User: A histidine ends the chain of my target, small ribosomal subunit protein uS8 from the Microgenomates group, and a nanobody is modelled against it.

Target: MVNYPIGDFLIKLKNAALAGRSEVVMPYSKLVFKVAELLKKEKYLRDIKKNEGDLVVDLAYMKKQPVLVEMKLVSKPGRRVYKKVDQLKKLKGLSFYIISTPEGVMTSKEAIKKNLGGEVISEIH

Starting nanobody: QLQLVESGGGLVQAGGSMRLSCAASRNIGNYVVGWHRQAPGKQRELVAKILYEGPYYADSVKGRFTISRDNTKNTVYLQMNSLKVEDTAVYYCAASDLGTFEEYWGQGTQVTVSS

Predicted structure:
């Protein structure tokens, strides 16, 4: 089957938000953990824990509404999307973007500041 | 399709207050809405946005600016207090469809803060 742990993680977060659930559990991986850390820093997640080979995350809510409202995968297995810095500057202004760069996973805003291009993982509201 | 029209800009003294308004041509309940600004010679920057009831603010305006929306009037507001000369810019209202991510922009309104 398709092995795309970041995509699976983000879809699980979207589904949990739609269902009004606060917890998502999946197998730990370093890469997914880095994405979770970024999302916590940006206040989409409330908490992150490692529990015996599992990654456990709590979604952030505000006034009974999930902070993560909608998510669209940009890169998919078999069709990865890469953008240079100048192309990143043209991304939509109201959206939150996750970029995978040679220096790690970060927001498009941070990647632009560091003059780094990378793979565009997802667009989030 | 969605049209946005800003108003309320103008000249204000440093330390003063100003309220910007953005009238939308249709219901904005299914949109992420916000304000950007662009100072002369600088890149456009996000100032504030609101997702349902959870606002985001740029660090440079936090505690001074307040974004709000009135869905019954299809209007977005930016209350700007304790204005500084560096807040001088063209302010743009923007909206993004929650489901499609399609983004719409107003024409902008000039805010000039004099010392």
């Amino acid at each position: 089957m398709v092995n795309y742990p970041i995509g699976d993680f983000l879809i699980k977060l979207k589904n949990a938000a739609l269902a009004g659930r606060s917890e998502v559990v999946m197998p730990y991986s370093k890469l997914v953990f880095k994405v979770a850390e970024l999302l916590k820093k940006e206040k989409y997640l409330r908490d992150i824990k490692k529990n015996e080979g599992d990654l456990v995350v709590d979604l952030a809510y505000m006034k009974k509404q999930p902070v993560l409202v909608e998510m669209k995968l940009v890169s998919k297995p078999g069709r990865r999307v890469y953008k240079k810095v100048d192309q990143l500057k043209k991304l939509k202004g109201l959206s939150f973007y996750i970029i995978s760069t040679p220096e790690g996973v970060m927001t498009s805003k941070e990647a632009i500041k560091k003059n780094l291009g990378g793979e565009v993982i997802s667009e989030i509201h | 399709q969605l049209q946005l029209v800003e108003s309320g800009g103008g000249l204000v003294q440093a330390g003063g207050s100003m309220r910007l308004s953005c009238a939308a041509s249709r219901n904005i309940g299914n949109y992420v809405v916000g304000w950007h600004r662009q100072a002369p010679g600088k890149q456009r920057e996000l100032v504030a946005k609101i997702l349902y009831e959870g606002p985001y603010y740029a660090d440079s305006v936090k505690g001074r600016f307040t974004i709000s929306r009135d869905n019954t009037k299809n209007t977005v507001y930016l209350q700007m207090n304790s204005l500084k000369v560096e807040d001088t810019a063209v302010y743009y209202c923007a909206a993004s469809d929650l489901g499609t991510f399609e983004e719409y922009w107003g024409q902008g309104t000039q805010v000039t803060v004099s010392s």

How do they meet?

Advisor: That histidine, target His125, touches binder Val32, Leu51, Ser96, Leu98 and Phe101. Nearby, the target loop containing Lys92, Gly93 and Leu94 forms hydrogen bonds through its backbone with binder His36, Lys49, Phe101 and Glu103. Numbering is sequential along each chain, not an antibody scheme. All structures and binding effects here come from computation rather than measurement.

User: What does L51I do in the binder's CDR2?

Advisor: Predicted binding is stronger, and the substitution is carried forward. Leu51 rests against target His125, whereas Ile51 reaches both His125 and Val69. Branching closer to the backbone may suit this patch of strand. The gain comes even though binder Glu53 loses its salt bridge to target Lys63.

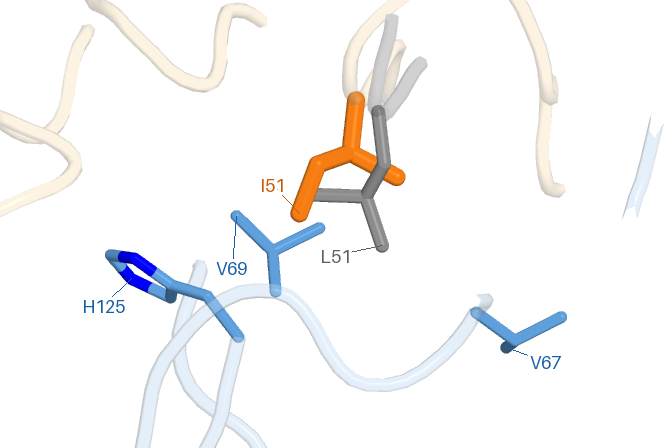
L51I beside target Val67, Val69 and His125, with the old side chain gray, the new one orange and target residues blue. The close-ups each come from a single predicted structure, whose polar contacts are dashed; the discussion ignores those that don't recur across predictions.

User: And S96L, in CDR3?

Advisor: It underperforms badly in silico. Binder Ser96 sits against target Leu94 and hydrogen-bonds to His125, while the variant has no reliable pose. Leucine lacks the hydroxyl and is probably too large for the space.

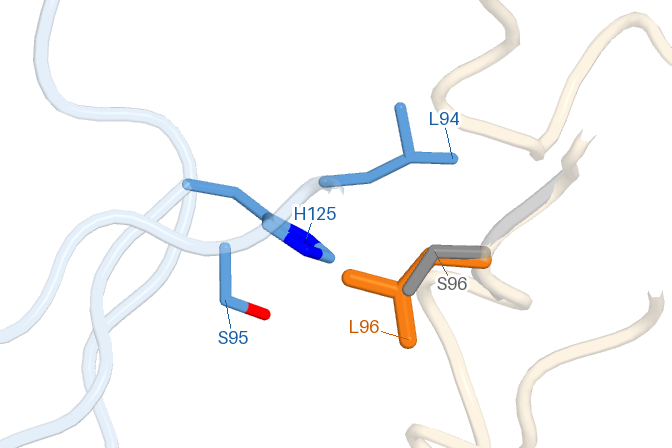
S96L overlaid on the earlier pose, with target Leu94, Ser95 and His125.

User: What happens with V32E in CDR1?

Advisor: Predicted binding is far weaker. In the best design so far, Val32 touches target Leu94 and His125. With glutamate the nanobody cannot be placed confidently, perhaps because burying a charge against leucine is costly.

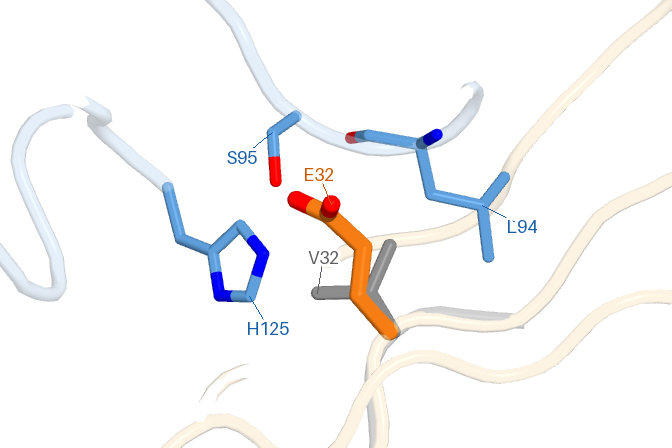
V32E overlaid on the earlier pose, with target Leu94, Ser95 and His125.

User: How does Y52F fare in CDR2?

Advisor: Predicted binding is essentially unchanged, so Tyr52 stays. Either ring lies against target Gln65 and Val69, which suggests that the hydroxyl adds little.

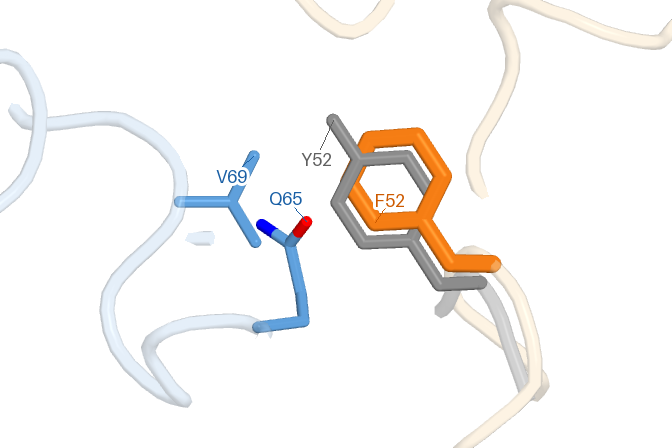
Y52F beside target Gln65 and Val69.

User: What about E103T in CDR3?

Advisor: This trial gives much weaker predicted binding. Binder Glu103 leans on target Lys92 and hydrogen-bonds to the backbone of Gly93 and Leu94. No dependable pose emerges with threonine, which is probably too short to replace a carboxylate reaching into that loop.

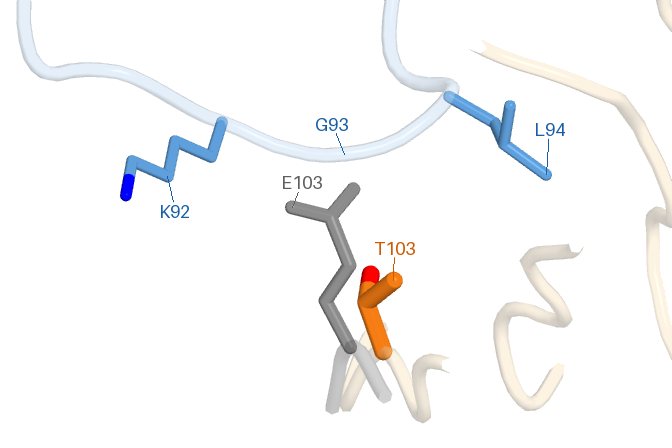
E103T beside target Lys92, Gly93 and Leu94.

User: And F101Y, in the same binder loop?

Advisor: It underperforms by a wide margin in silico. Binder Phe101 nestles among target Glu70, Met71, Lys72, Glu123, Ile124 and His125, and its backbone hydrogen-bonds to Lys92. The tyrosine variant's placement is uncertain, but the pocket plausibly has no room or bonding partner for an added hydroxyl.

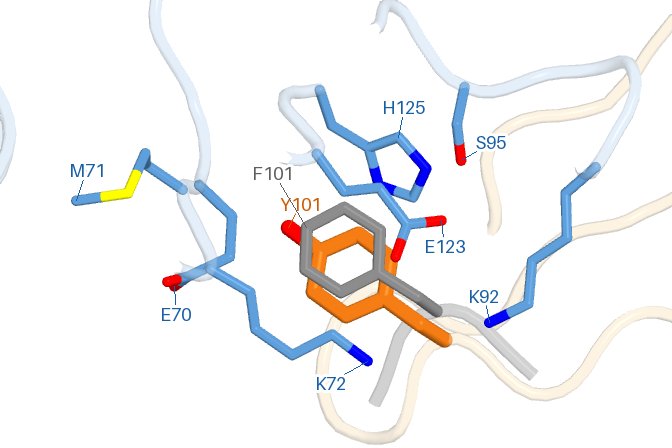
F101Y overlaid on the earlier pose, with target residues including Met71, Lys72, Glu123 and His125.

User: What does S96T do?

Advisor: Predicted binding is much weaker, and no trustworthy pose results. Threonine keeps a hydroxyl like the one binder Ser96 offers target His125, but adds a methyl group. Taken with the leucine result, this suggests a tight space beside target Leu94.

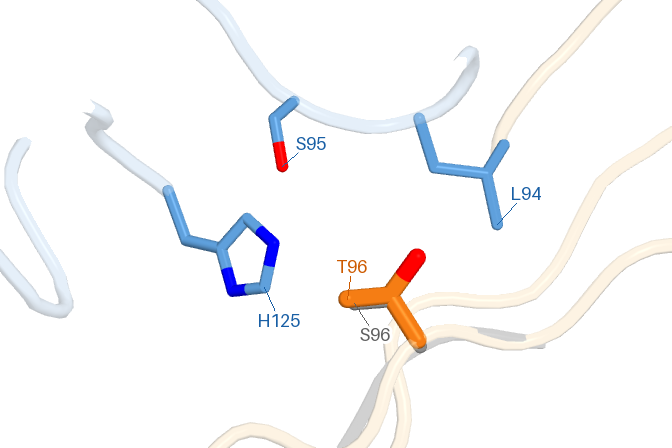
S96T overlaid on the earlier pose, with target Leu94, Ser95 and His125.

User: How does I51T compare?

Advisor: In silico it falls far behind the best design so far. Binder Ile51 covers target Val69 and His125, while the threonine variant finds no convincing placement. Both side chains branch near the backbone, so the likely problem is trading hydrocarbon surface for a polar group.

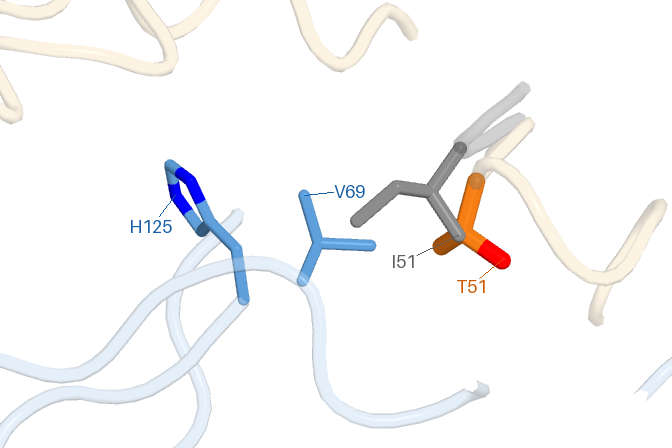
I51T overlaid on the earlier pose, with target Val69 and His125.

User: What comes of G54N in CDR2?

Advisor: It outperforms in silico, making L51I+G54N the best design so far. Binder Gly54 only grazes target Met62, whereas Asn54 settles against it. A side chain here apparently extends the interface along this target loop.

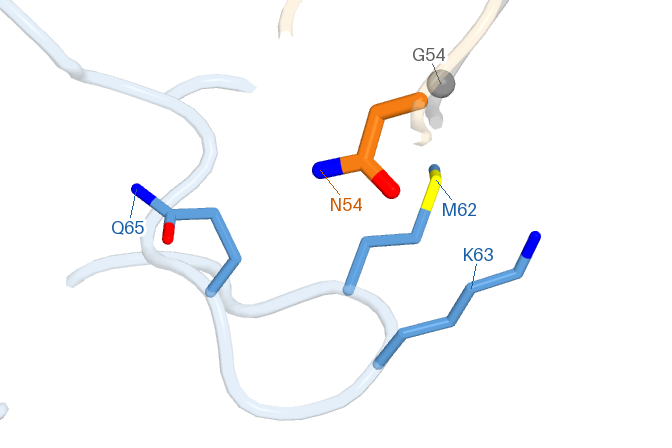
G54N beside target Met62, Lys63 and Gln65.

User: What about F101P on that design?

Advisor: Predicted binding is far weaker. Proline gives up the pocket that binder Phe101 fills and merely brushes target Lys92, without the backbone hydrogen bond. The pose shifts, and binder Gln43, Tyr52 and Asn54 part from target Lys89, Gln65 and Met62, respectively. Losing the aromatic ring and constraining the backbone may both contribute.

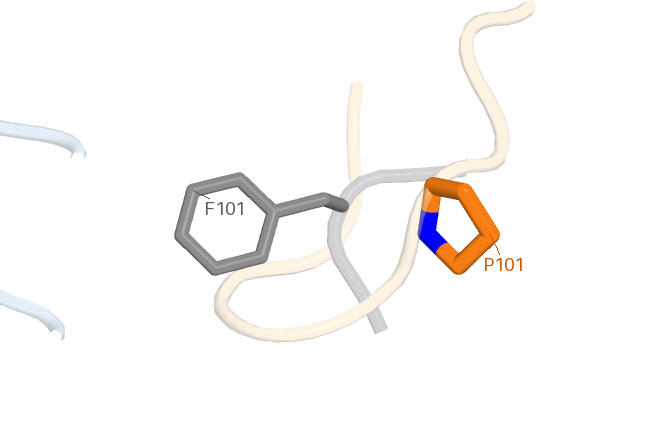
F101P, with the old binder overlaid on the new pose.

User: And E103T, now with Asn54 present?

Advisor: It underperforms in silico here too, though by less. Thr103 just skims target Gly93, without glutamate's hydrogen bonds to the loop. Binder Trp105 gains contact with target Lys92, but binder His36 no longer rests on Leu94, and the hydrogen bonds from binder Ser96 and Phe101 disappear. Glu103 may therefore help hold its neighbours in place.

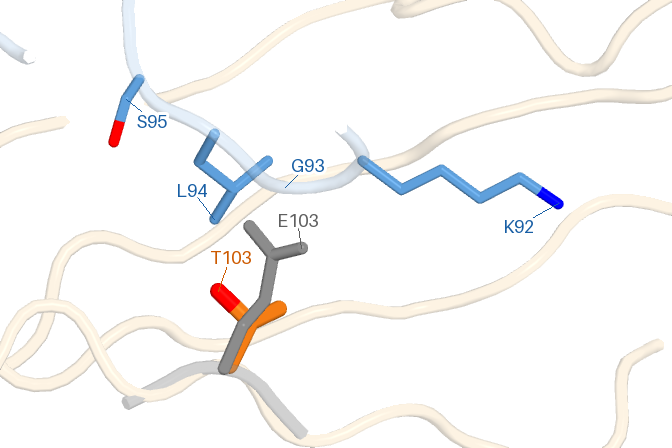
E103T beside target Lys92, Gly93, Leu94 and Ser95.

User: How does V32Y do?

Advisor: Expected binding weakens sharply. Binder Val32 fits against target Leu94 and His125, but tyrosine leaves the pose unresolved. Alongside the glutamate result, this points to a site that prefers something compact and nonpolar.

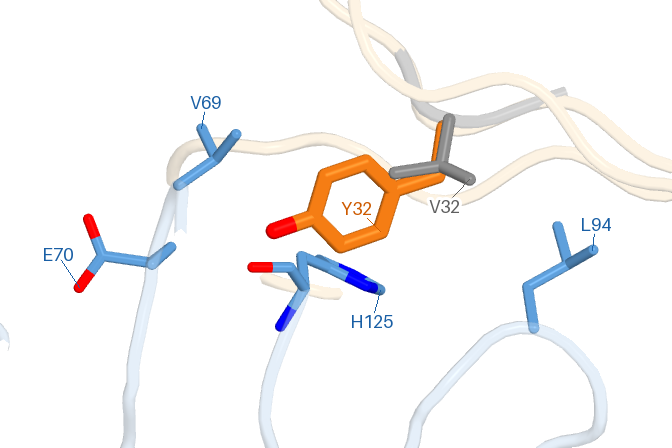
V32Y overlaid on the earlier pose, with target Val69, Glu70, Leu94 and His125.

User: What is the effect of F101L?

Advisor: It underperforms heavily in silico. Leu101 keeps the backbone hydrogen bond to target Lys92, but within the pocket it touches only Lys72. Binder Ser96 also loses its bond to target His125. Being hydrophobic seems insufficient, as the pocket appears to need phenylalanine's size and flat shape.

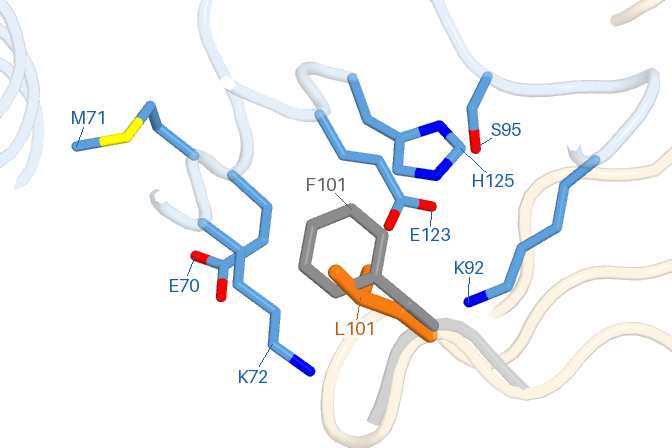
F101L with target residues including Glu70, Met71, Lys72, Glu123 and His125.

User: And G34I, in CDR1?

Advisor: Predicted binding is much weaker. Binder Gly34 makes only glancing contact with target Leu94, and the isoleucine variant has no credible pose. A bulky side chain may crowd Leu94 or disturb the nanobody's own packing, so light contact need not mean spare room.

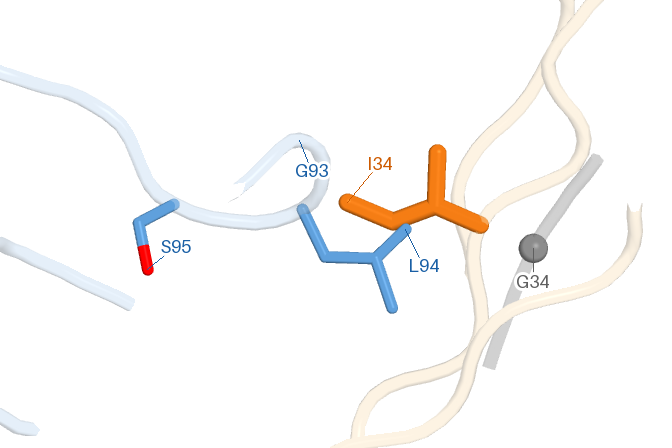
G34I overlaid on the earlier pose, with target Gly93, Leu94 and Ser95.

User: What does G99R do in CDR3?

Advisor: Predicted binding is stronger, and the substitution is kept. Binder Gly99 has no consistent target contact, while Arg99 lightly brushes target Leu18, Val69 and Glu70. Binder Glu53 also regains contact with target Lys63. Attraction to the negative Glu70 may help, but such faint contacts do not establish the cause.

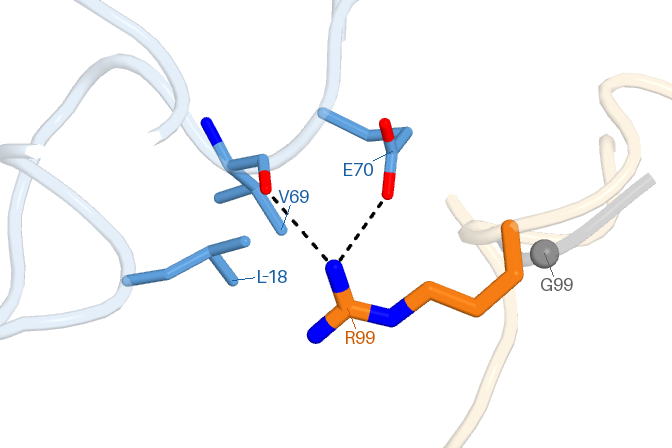
G99R beside target Leu18, Val69 and Glu70.

User: How about I51V?

Advisor: It comes out about level in silico, so Ile51 stays. Valine only grazes target Val69 and no longer rests on His125, and binder Glu53 loses its packing against target Lys63. The contacts do not explain the tie. Perhaps a nonpolar side chain branched near the backbone matters more here than any particular contact.

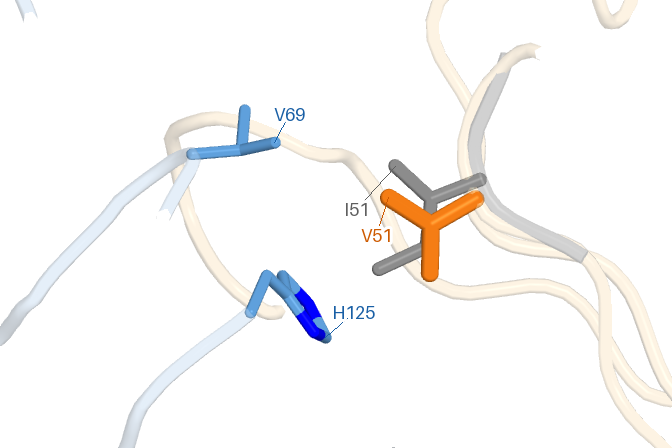
I51V beside target Val69 and His125.

User: Which design is best overall?

Advisor: It is L51I+G54N+G99R, with far stronger predicted binding than the start and a confidently modelled interface.

Final nanobody: QLQLVESGGGLVQAGGSMRLSCAASRNIGNYVVGWHRQAPGKQRELVAKIIYENPYYADSVKGRFTISRDNTKNTVYLQMNSLKVEDTAVYYCAASDLRTFEEYWGQGTQVTVSS

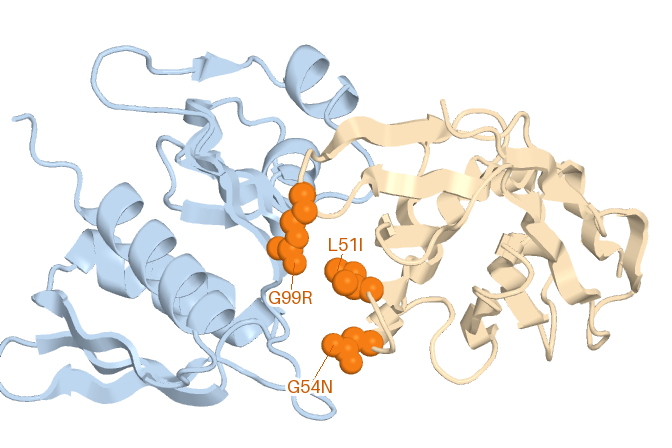
The whole final complex, with the target pale blue, the binder pale orange and the side chains changed by L51I+G54N+G99R as orange spheres.

User: What does this target want from a binder?

Advisor: The predictions favor a close fit around target His125 and Leu94. On the binder, that means phenylalanine at 101 to fill the pocket between the strands, serine at 96 to bond with His125, compact valine at 32 and glycine at 34. They also favor glutamate at 103, which joins binder His36 and Lys49 in bonding to the target loop's backbone.

Around that core, they favor isoleucine or valine at binder position 51, asparagine at 54 against target Met62, and arginine at 99, while tyrosine and phenylalanine serve about equally at 52. They disfavor added bulk at 32, 34 or 96, a negative charge at 32, threonine at 51 or 103, and every replacement tried for Phe101.